The target was a DUF465 domain-containing protein from Desulfovibrionales.

Target sequence: MEQYELDLITKYGDQDPQIKELWEEHLSLERELERFANKPFLSPQEESQMKEIKKRKLAGKSKLQDLLEEYRKREA

Starting nanobody, numbered sequentially along the chain: DVQLVESGGGSVQAGGSLRLSCAASGKTWLINIMGWFRQAPGKEREGVAAGITGSGSTYYADSVKGRFTVSLDNAENTVYLQMNSLKPEDTALYYCAAAVSASGSHLNAHDYNYWGQGTQVTVSS

A model of the two together, with the target as the first chain:
């Protein structure tokens, strides 16, 4: 996430529930990934879980960026 | 916007203990990590301990492992640093900090977005 995107989340997240919800999901997915960061070796099942979490994180980030772009245009 | 207020600093003899507190207020839903940093005169600010909000995972500098414990109270948006077996080398200004992302190092000051004013810890021989 770029600093400008974080600034928009900070500014509009309290008044746009969709921004806040996507941000909170982003944090939740980052916390889930921390379970795998401390392991030097992952089972095939753990690798699959990690990849699915990363996929969800990327999709959520893309949706959040689309919402933030609308706010960025209004400020330009 | 997040505000951080530290408390609990003071003077103690070597071998003693202190407990630091840091209360977060404002848009605390932004916060992913809360941590403690310290800076002694003439030295660079260094990471001491950090905790991930929600999960409670903790990280420590090698110099404090086994002596310091970081803990989080998510309901009160407060992070604590229990400092035991204090040494004169622990003398520093201790800062509370918060980060909105876990993508960087947990103990790298440059990855932290919000900072407190600091609380002084002095450890006498």
């Amino acid at each position: 996430m770029e600093q400008y995107e974080l600034d928009l989340i900070t500014k509009y997240g309290d008044q746009d529930p969709q921004i806040k919800e996507l941000w909170e999901e982003h944090l939740s997915l980052e916390r889930e990934l921390e379970r795998f960061a401390n392991k030097p070796f992952l089972s095939p099942q753990e690798e699959s879980q990690m990849k699915e979490i990363k996929k969800r994180k990327l999709a959520g980030k893309s949706k959040l960026q689309d919402l933030l772009e609308e706010y960025r245009k209004r400020e330009a | 916007d997040v505000q951080l207020v530290e408390s609990g600093g003071g003077s103690v003899q070597a071998g003693g203990s202190l407990r630091l507190s840091c209360a977060a207020s404002g848009k605390t839903w932004l916060i992913n990590i809360m941590g403690w940093f310290r800076q002694a005169p003439g030295k660079e600010r260094e990471g001491v301990a950090a905790g991930i909000t929600g999960s409670g995972s903790t990280y420590y500098a090698d110099s404090v492992k086994g002596r310091f414990t970081v803990s989080l109270d998510n309901a009160e948006n407060t992070v604590y640093l229990q400092m035991n077996s204090l040494k004169p080398e622990d003398t520093a200004l201790y800062y509370c900090a918060a980060a909105v992302s876990a993508s960087g190092s947990h103990l790298n000051a440059h990855d932290y977005n919000y900072w407190g004013q600091g609380t002084q810890v002095t450890v006498s021989s």

All structures and outcomes described here were computed, and none was measured experimentally.

The first trial, W29F in CDR1, was predicted to impair binding relative to the starting design. Neither nanobody could be placed reliably on the target, so no contact explained the cost of the smaller ring. Tryptophan was retained.

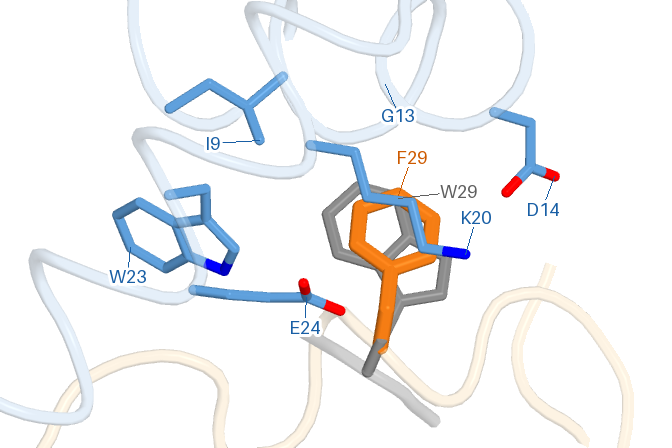
W29F near target I9, K20 and W23, with the old side chain in gray, the new one in orange and target residues in blue. These views use one predicted model apiece and draw its polar contacts as dashes; some don't hold up in repeat predictions, and the text doesn't count them.

With T53I in CDR2, the modelled interaction became much stronger. The nanobody now had a credible pose, with the backbone of I53 hydrogen-bonded to target R31. Since that bond did not use the side chain, the more hydrophobic isoleucine may have helped indirectly by settling the loop. This design became the baseline.

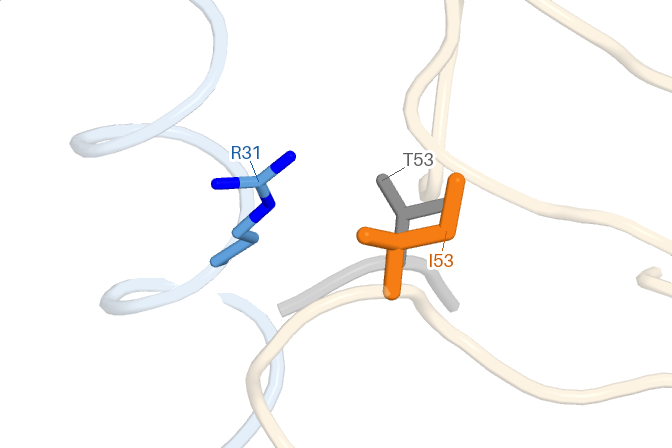
T53I beside target R31.

V100M, in CDR3, was predicted to improve binding. Both residues lay against target L6 and W23, but the longer, flexible methionine probably fitted this hydrophobic surface better. The edit was carried forward, although the backbone of binder A102 lost its hydrogen bond to target E30.

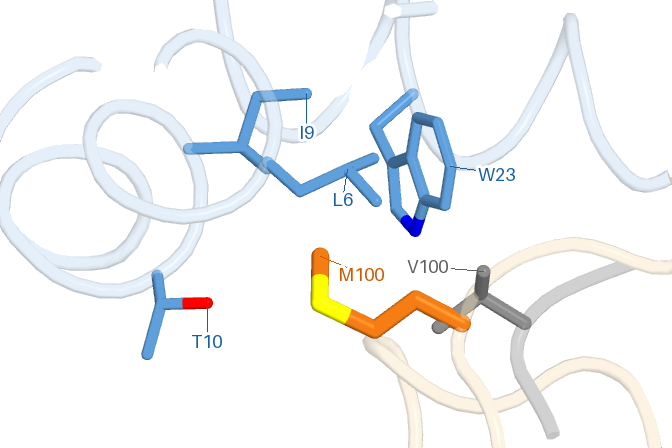
V100M among target L6, I9, T10 and W23.

Trial 4 combined L30Y and N32D in CDR1, S55R in CDR2 and S101T in CDR3, and predicted binding was greatly reduced. Y30 lost leucine's contact with target I9. D32 lost asparagine's hydrogen bonds to target E30 and R31, plausibly because a carboxylate cannot donate a hydrogen bond and would repel the glutamate. Residue 55 moved from target R31 to E34, and T101 reached target L6. No single edit could be blamed, and all were discarded.

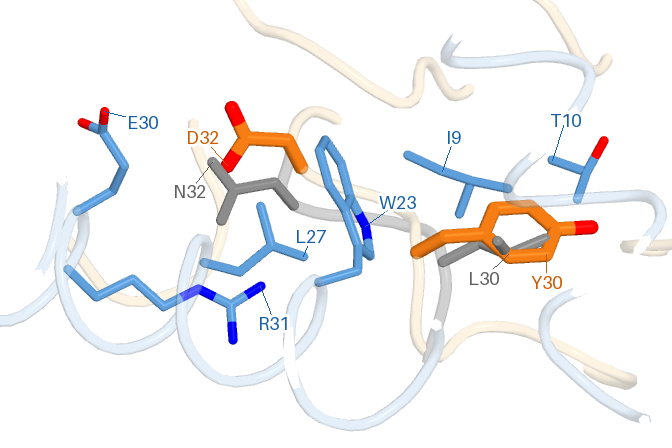
L30Y and N32D with target I9, W23, E30 and R31.

After Y59N in CDR2, predicted binding was essentially unchanged. The shorter asparagine lost tyrosine's hydrogen bond to target E34, and binder I53 lost its bond to target R31, while the backbone of binder A102 regained target E30. Either these shifts offset one another or the bonds mattered little. The baseline kept tyrosine.

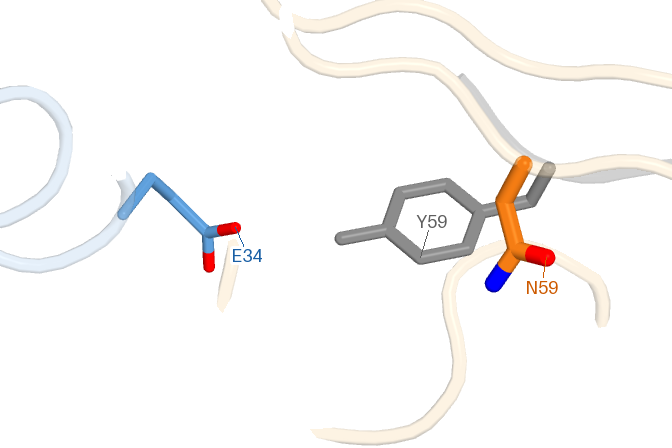
Y59N near target E34.

W29K and N32F in CDR1, together with I52H and I53E in CDR2, were predicted to diminish binding severely. No reliable pose remained. In the baseline, W29 had rested on target I9, G13, K20, W23 and E24 and hydrogen-bonded to D14, a broad footprint that lysine would be unlikely to match. Phenylalanine could not form the side-chain hydrogen bonds of N32, and both isoleucines near target R31 had become polar. These possible causes could not be separated, and the set was dropped.

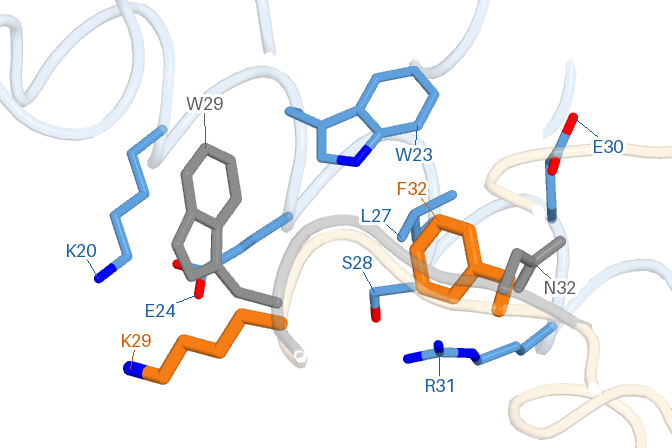
W29K and N32F, laid onto the earlier design's pose, near target K20, W23, E30 and R31.

The CDR3 edit N113I made no appreciable difference to predicted binding. Asparagine and isoleucine each only grazed target Q3, suggesting a peripheral position with little to gain from hydrophobicity. N113 stayed.

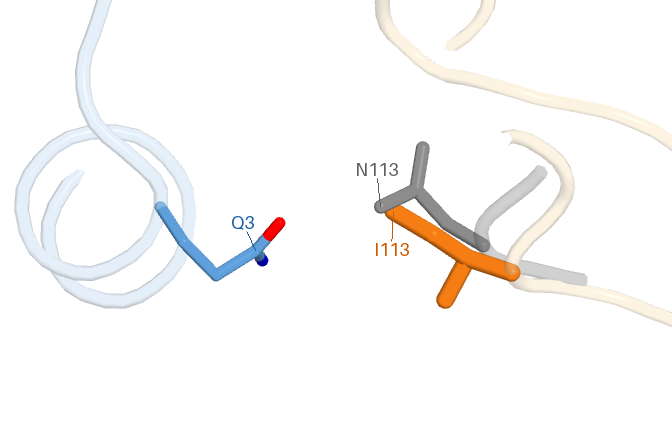
N113I beside target Q3.

The modelled interaction weakened with M100Y in CDR3. Tyrosine still met target L6 and W23, but binder N32 lost its hydrogen bond to target E30. The rigid ring may have fitted less well than methionine and disturbed the neighbouring loop, and M100 was kept.

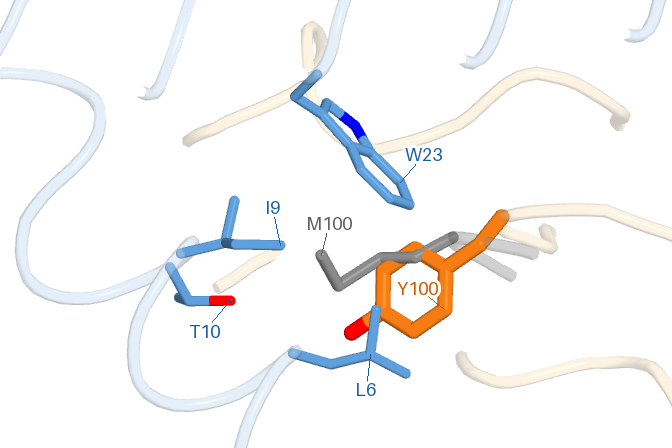
M100Y among target L6, I9, T10 and W23.

Trial 9, G54S in CDR2, was predicted to impair binding. Glycine had made no lasting contact, whereas serine brushed target R31, and the backbone bond from binder A102 to target E30 returned. These contacts did not account for the decline. The edit was not adopted.

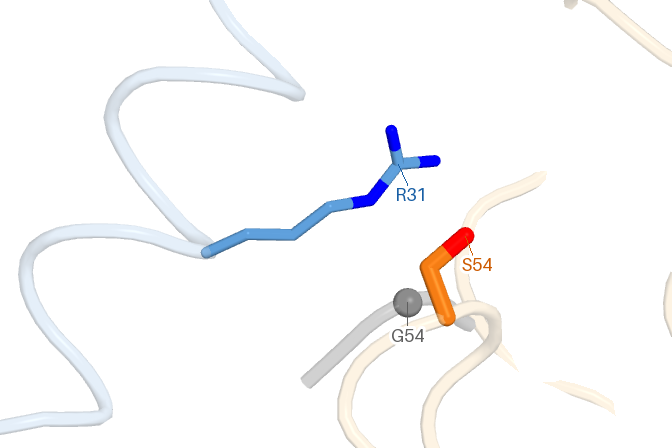
G54S beside target R31.

A102I, in CDR3, left predicted binding about where it had been. Alanine had scarcely reached target E30, while isoleucine bonded to it through the backbone and lay against both E30 and E34. Extra hydrophobic bulk apparently earned little on this acidic surface, and the baseline retained alanine.

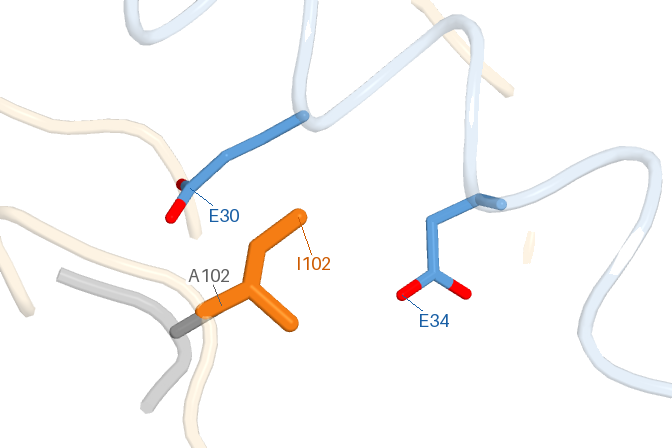
A102I with target E30 and E34.

When L30M and N32Q in CDR1 were joined by M100D and A102K in CDR3, the modelled interaction became far weaker. The nanobody could no longer be placed with confidence. Aspartate put a charge where methionine had covered target L6 and W23, a likely penalty, though an untested one on its own. The leucine against target I9 and T10 and the asparagine bonded to target E30 and R31 had also been replaced. None of these edits was kept.

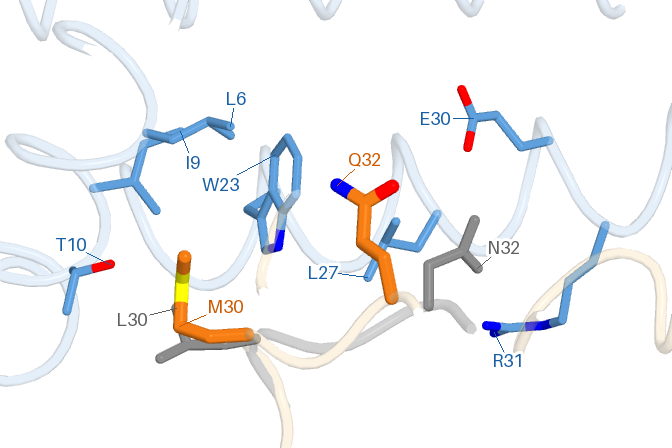
L30M and N32Q with target I9, T10, L27, E30 and R31.

S57L, in CDR2, was predicted to boost binding substantially. Serine had made only glancing contact with target E34, whereas leucine lay against E34 and R35, probably using the nonpolar stems of these charged side chains. New hydrogen bonds linked binder N32 to the backbone of target L27, binder Y59 to target N38, and the backbone of binder A102 to target E30. The bond from binder I53 to target R31 disappeared and was evidently dispensable. This became the baseline.

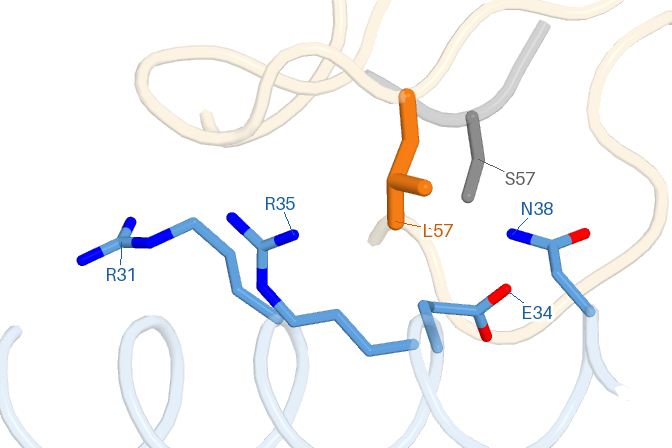
S57L among target R31, E34, R35 and N38.

Trial 13 brought together S55G and L57S in CDR2 with M100Y and A109P in CDR3, and predicted binding fell sharply. Residue 57 no longer held target E34 and R35, and residue 55 lost a backbone bond to R35. Y100 still touched target L6 and W23, and residue 109 remained out of contact. Earlier single edits had favored leucine at 57 and methionine at 100, so their removal probably contributed. The baseline stood.

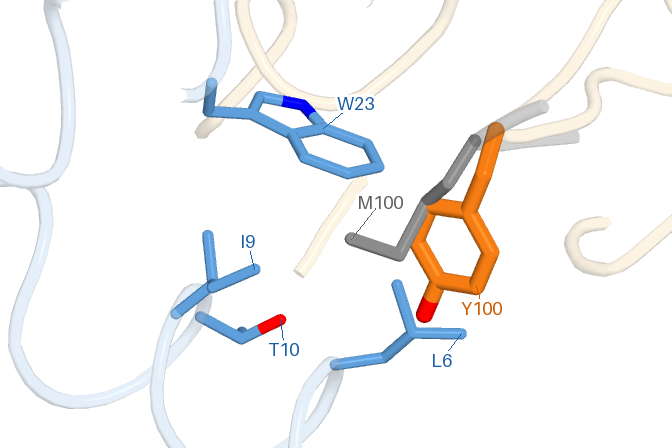
M100Y with target L6, I9, T10 and W23.

N32A in CDR1, Y59R in CDR2, and A102P and Y114F in CDR3 were together predicted to impair binding heavily. A32 still touched target L27 but lost the hydrogen bonds to its backbone and to E30 and R31. R59 abandoned target N38, and F114 lost a faint contact with target T10. P102, lacking a backbone NH, lay against target E30 without bonding to it. The combined loss of hydrogen bonds was a plausible cause, and the edits were set aside.

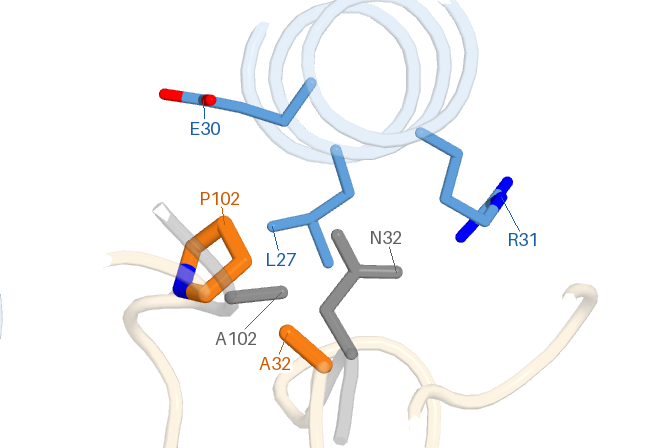
N32A and A102P with target L27, E30 and R31.

With I33L in CDR1, G54K and G56D in CDR2, and S103E in CDR3, predicted binding improved. D56 formed a salt bridge with target R35, where glycine had made no stable contact. E103 gave up serine's hydrogen bonds to target E30 but paired with target K57. K54 lay against target R31, and residue 33 still had no persistent contact. The salt bridges may have outweighed the like charges now facing target E30 and R31, although no edit was isolated. All four entered the baseline.

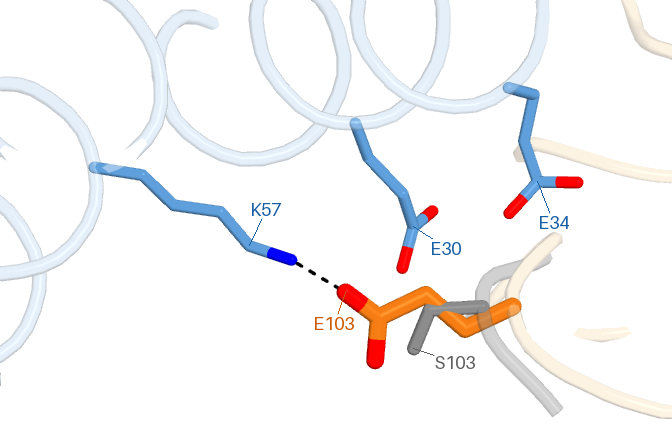
S103E with target E30, E34 and K57.

Predicted binding was effectively unchanged by N113R in CDR3. Arginine formed a salt bridge with target D7, where asparagine had lacked a regular partner. An ion pair at the edge of the interface, probably exposed to water, seemed to add little, and the edit was not retained.

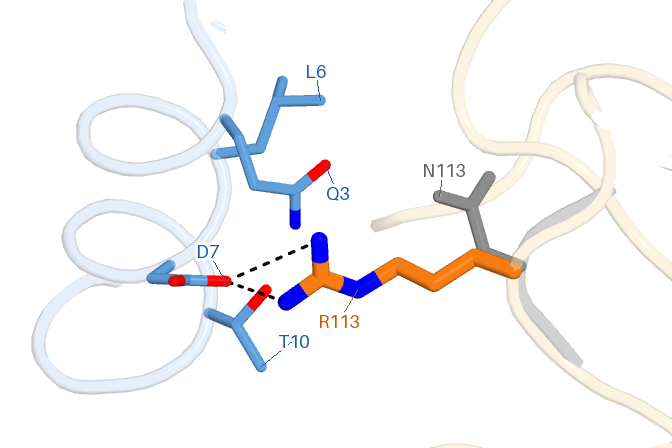
N113R near target Q3, L6, D7 and T10.

The best design overall came from trial 15 and carried I33L, T53I, G54K, G56D, S57L, V100M and S103E. It had a confidently modelled interface and was predicted to bind far better than the starting nanobody.

Final sequence: DVQLVESGGGSVQAGGSLRLSCAASGKTWLINLMGWFRQAPGKEREGVAAGIIKSDLTYYADSVKGRFTVSLDNAENTVYLQMNSLKPEDTALYYCAAAMSAEGSHLNAHDYNYWGQGTQVTVSS

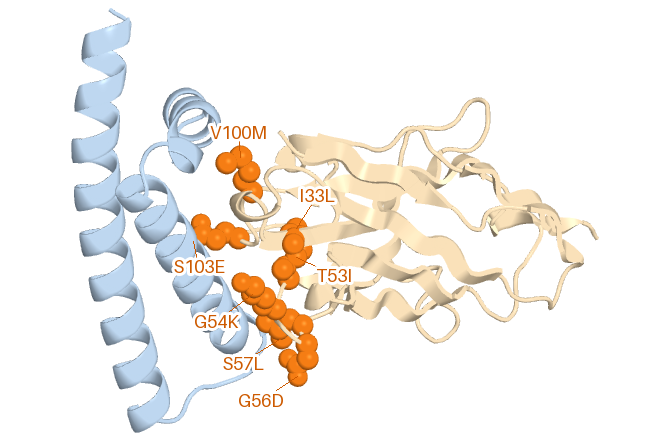
The final complex, with the target in pale blue, the binder in pale orange and side chains that differ from the start as orange spheres.

The predictions favored hydrophobic cover for the target's helical surface around L6, I9 and W23. This came from a broad tryptophan at binder position 29, leucine at 30 and methionine at 100, where it outperformed both valine and tyrosine. Binder K27 added a salt bridge to target D14. In the middle of the site, binder N32 hydrogen-bonded to target L27, E30 and R31, and every variant that replaced it fared much worse, though always alongside other edits.

Toward target R31, E34 and R35, the largest predicted gains came from nonpolar side chains, isoleucine at binder position 53 and leucine at 57. Acidic residues at binder positions 56 and 103, facing target R35 and K57, were supported only as part of a group. The predictions argued against phenylalanine at binder position 29, serine at 54 and tyrosine at 100 and, less directly, against charges at 29 or 100. Extra contacts from binder positions 102 and 113 brought no predicted benefit.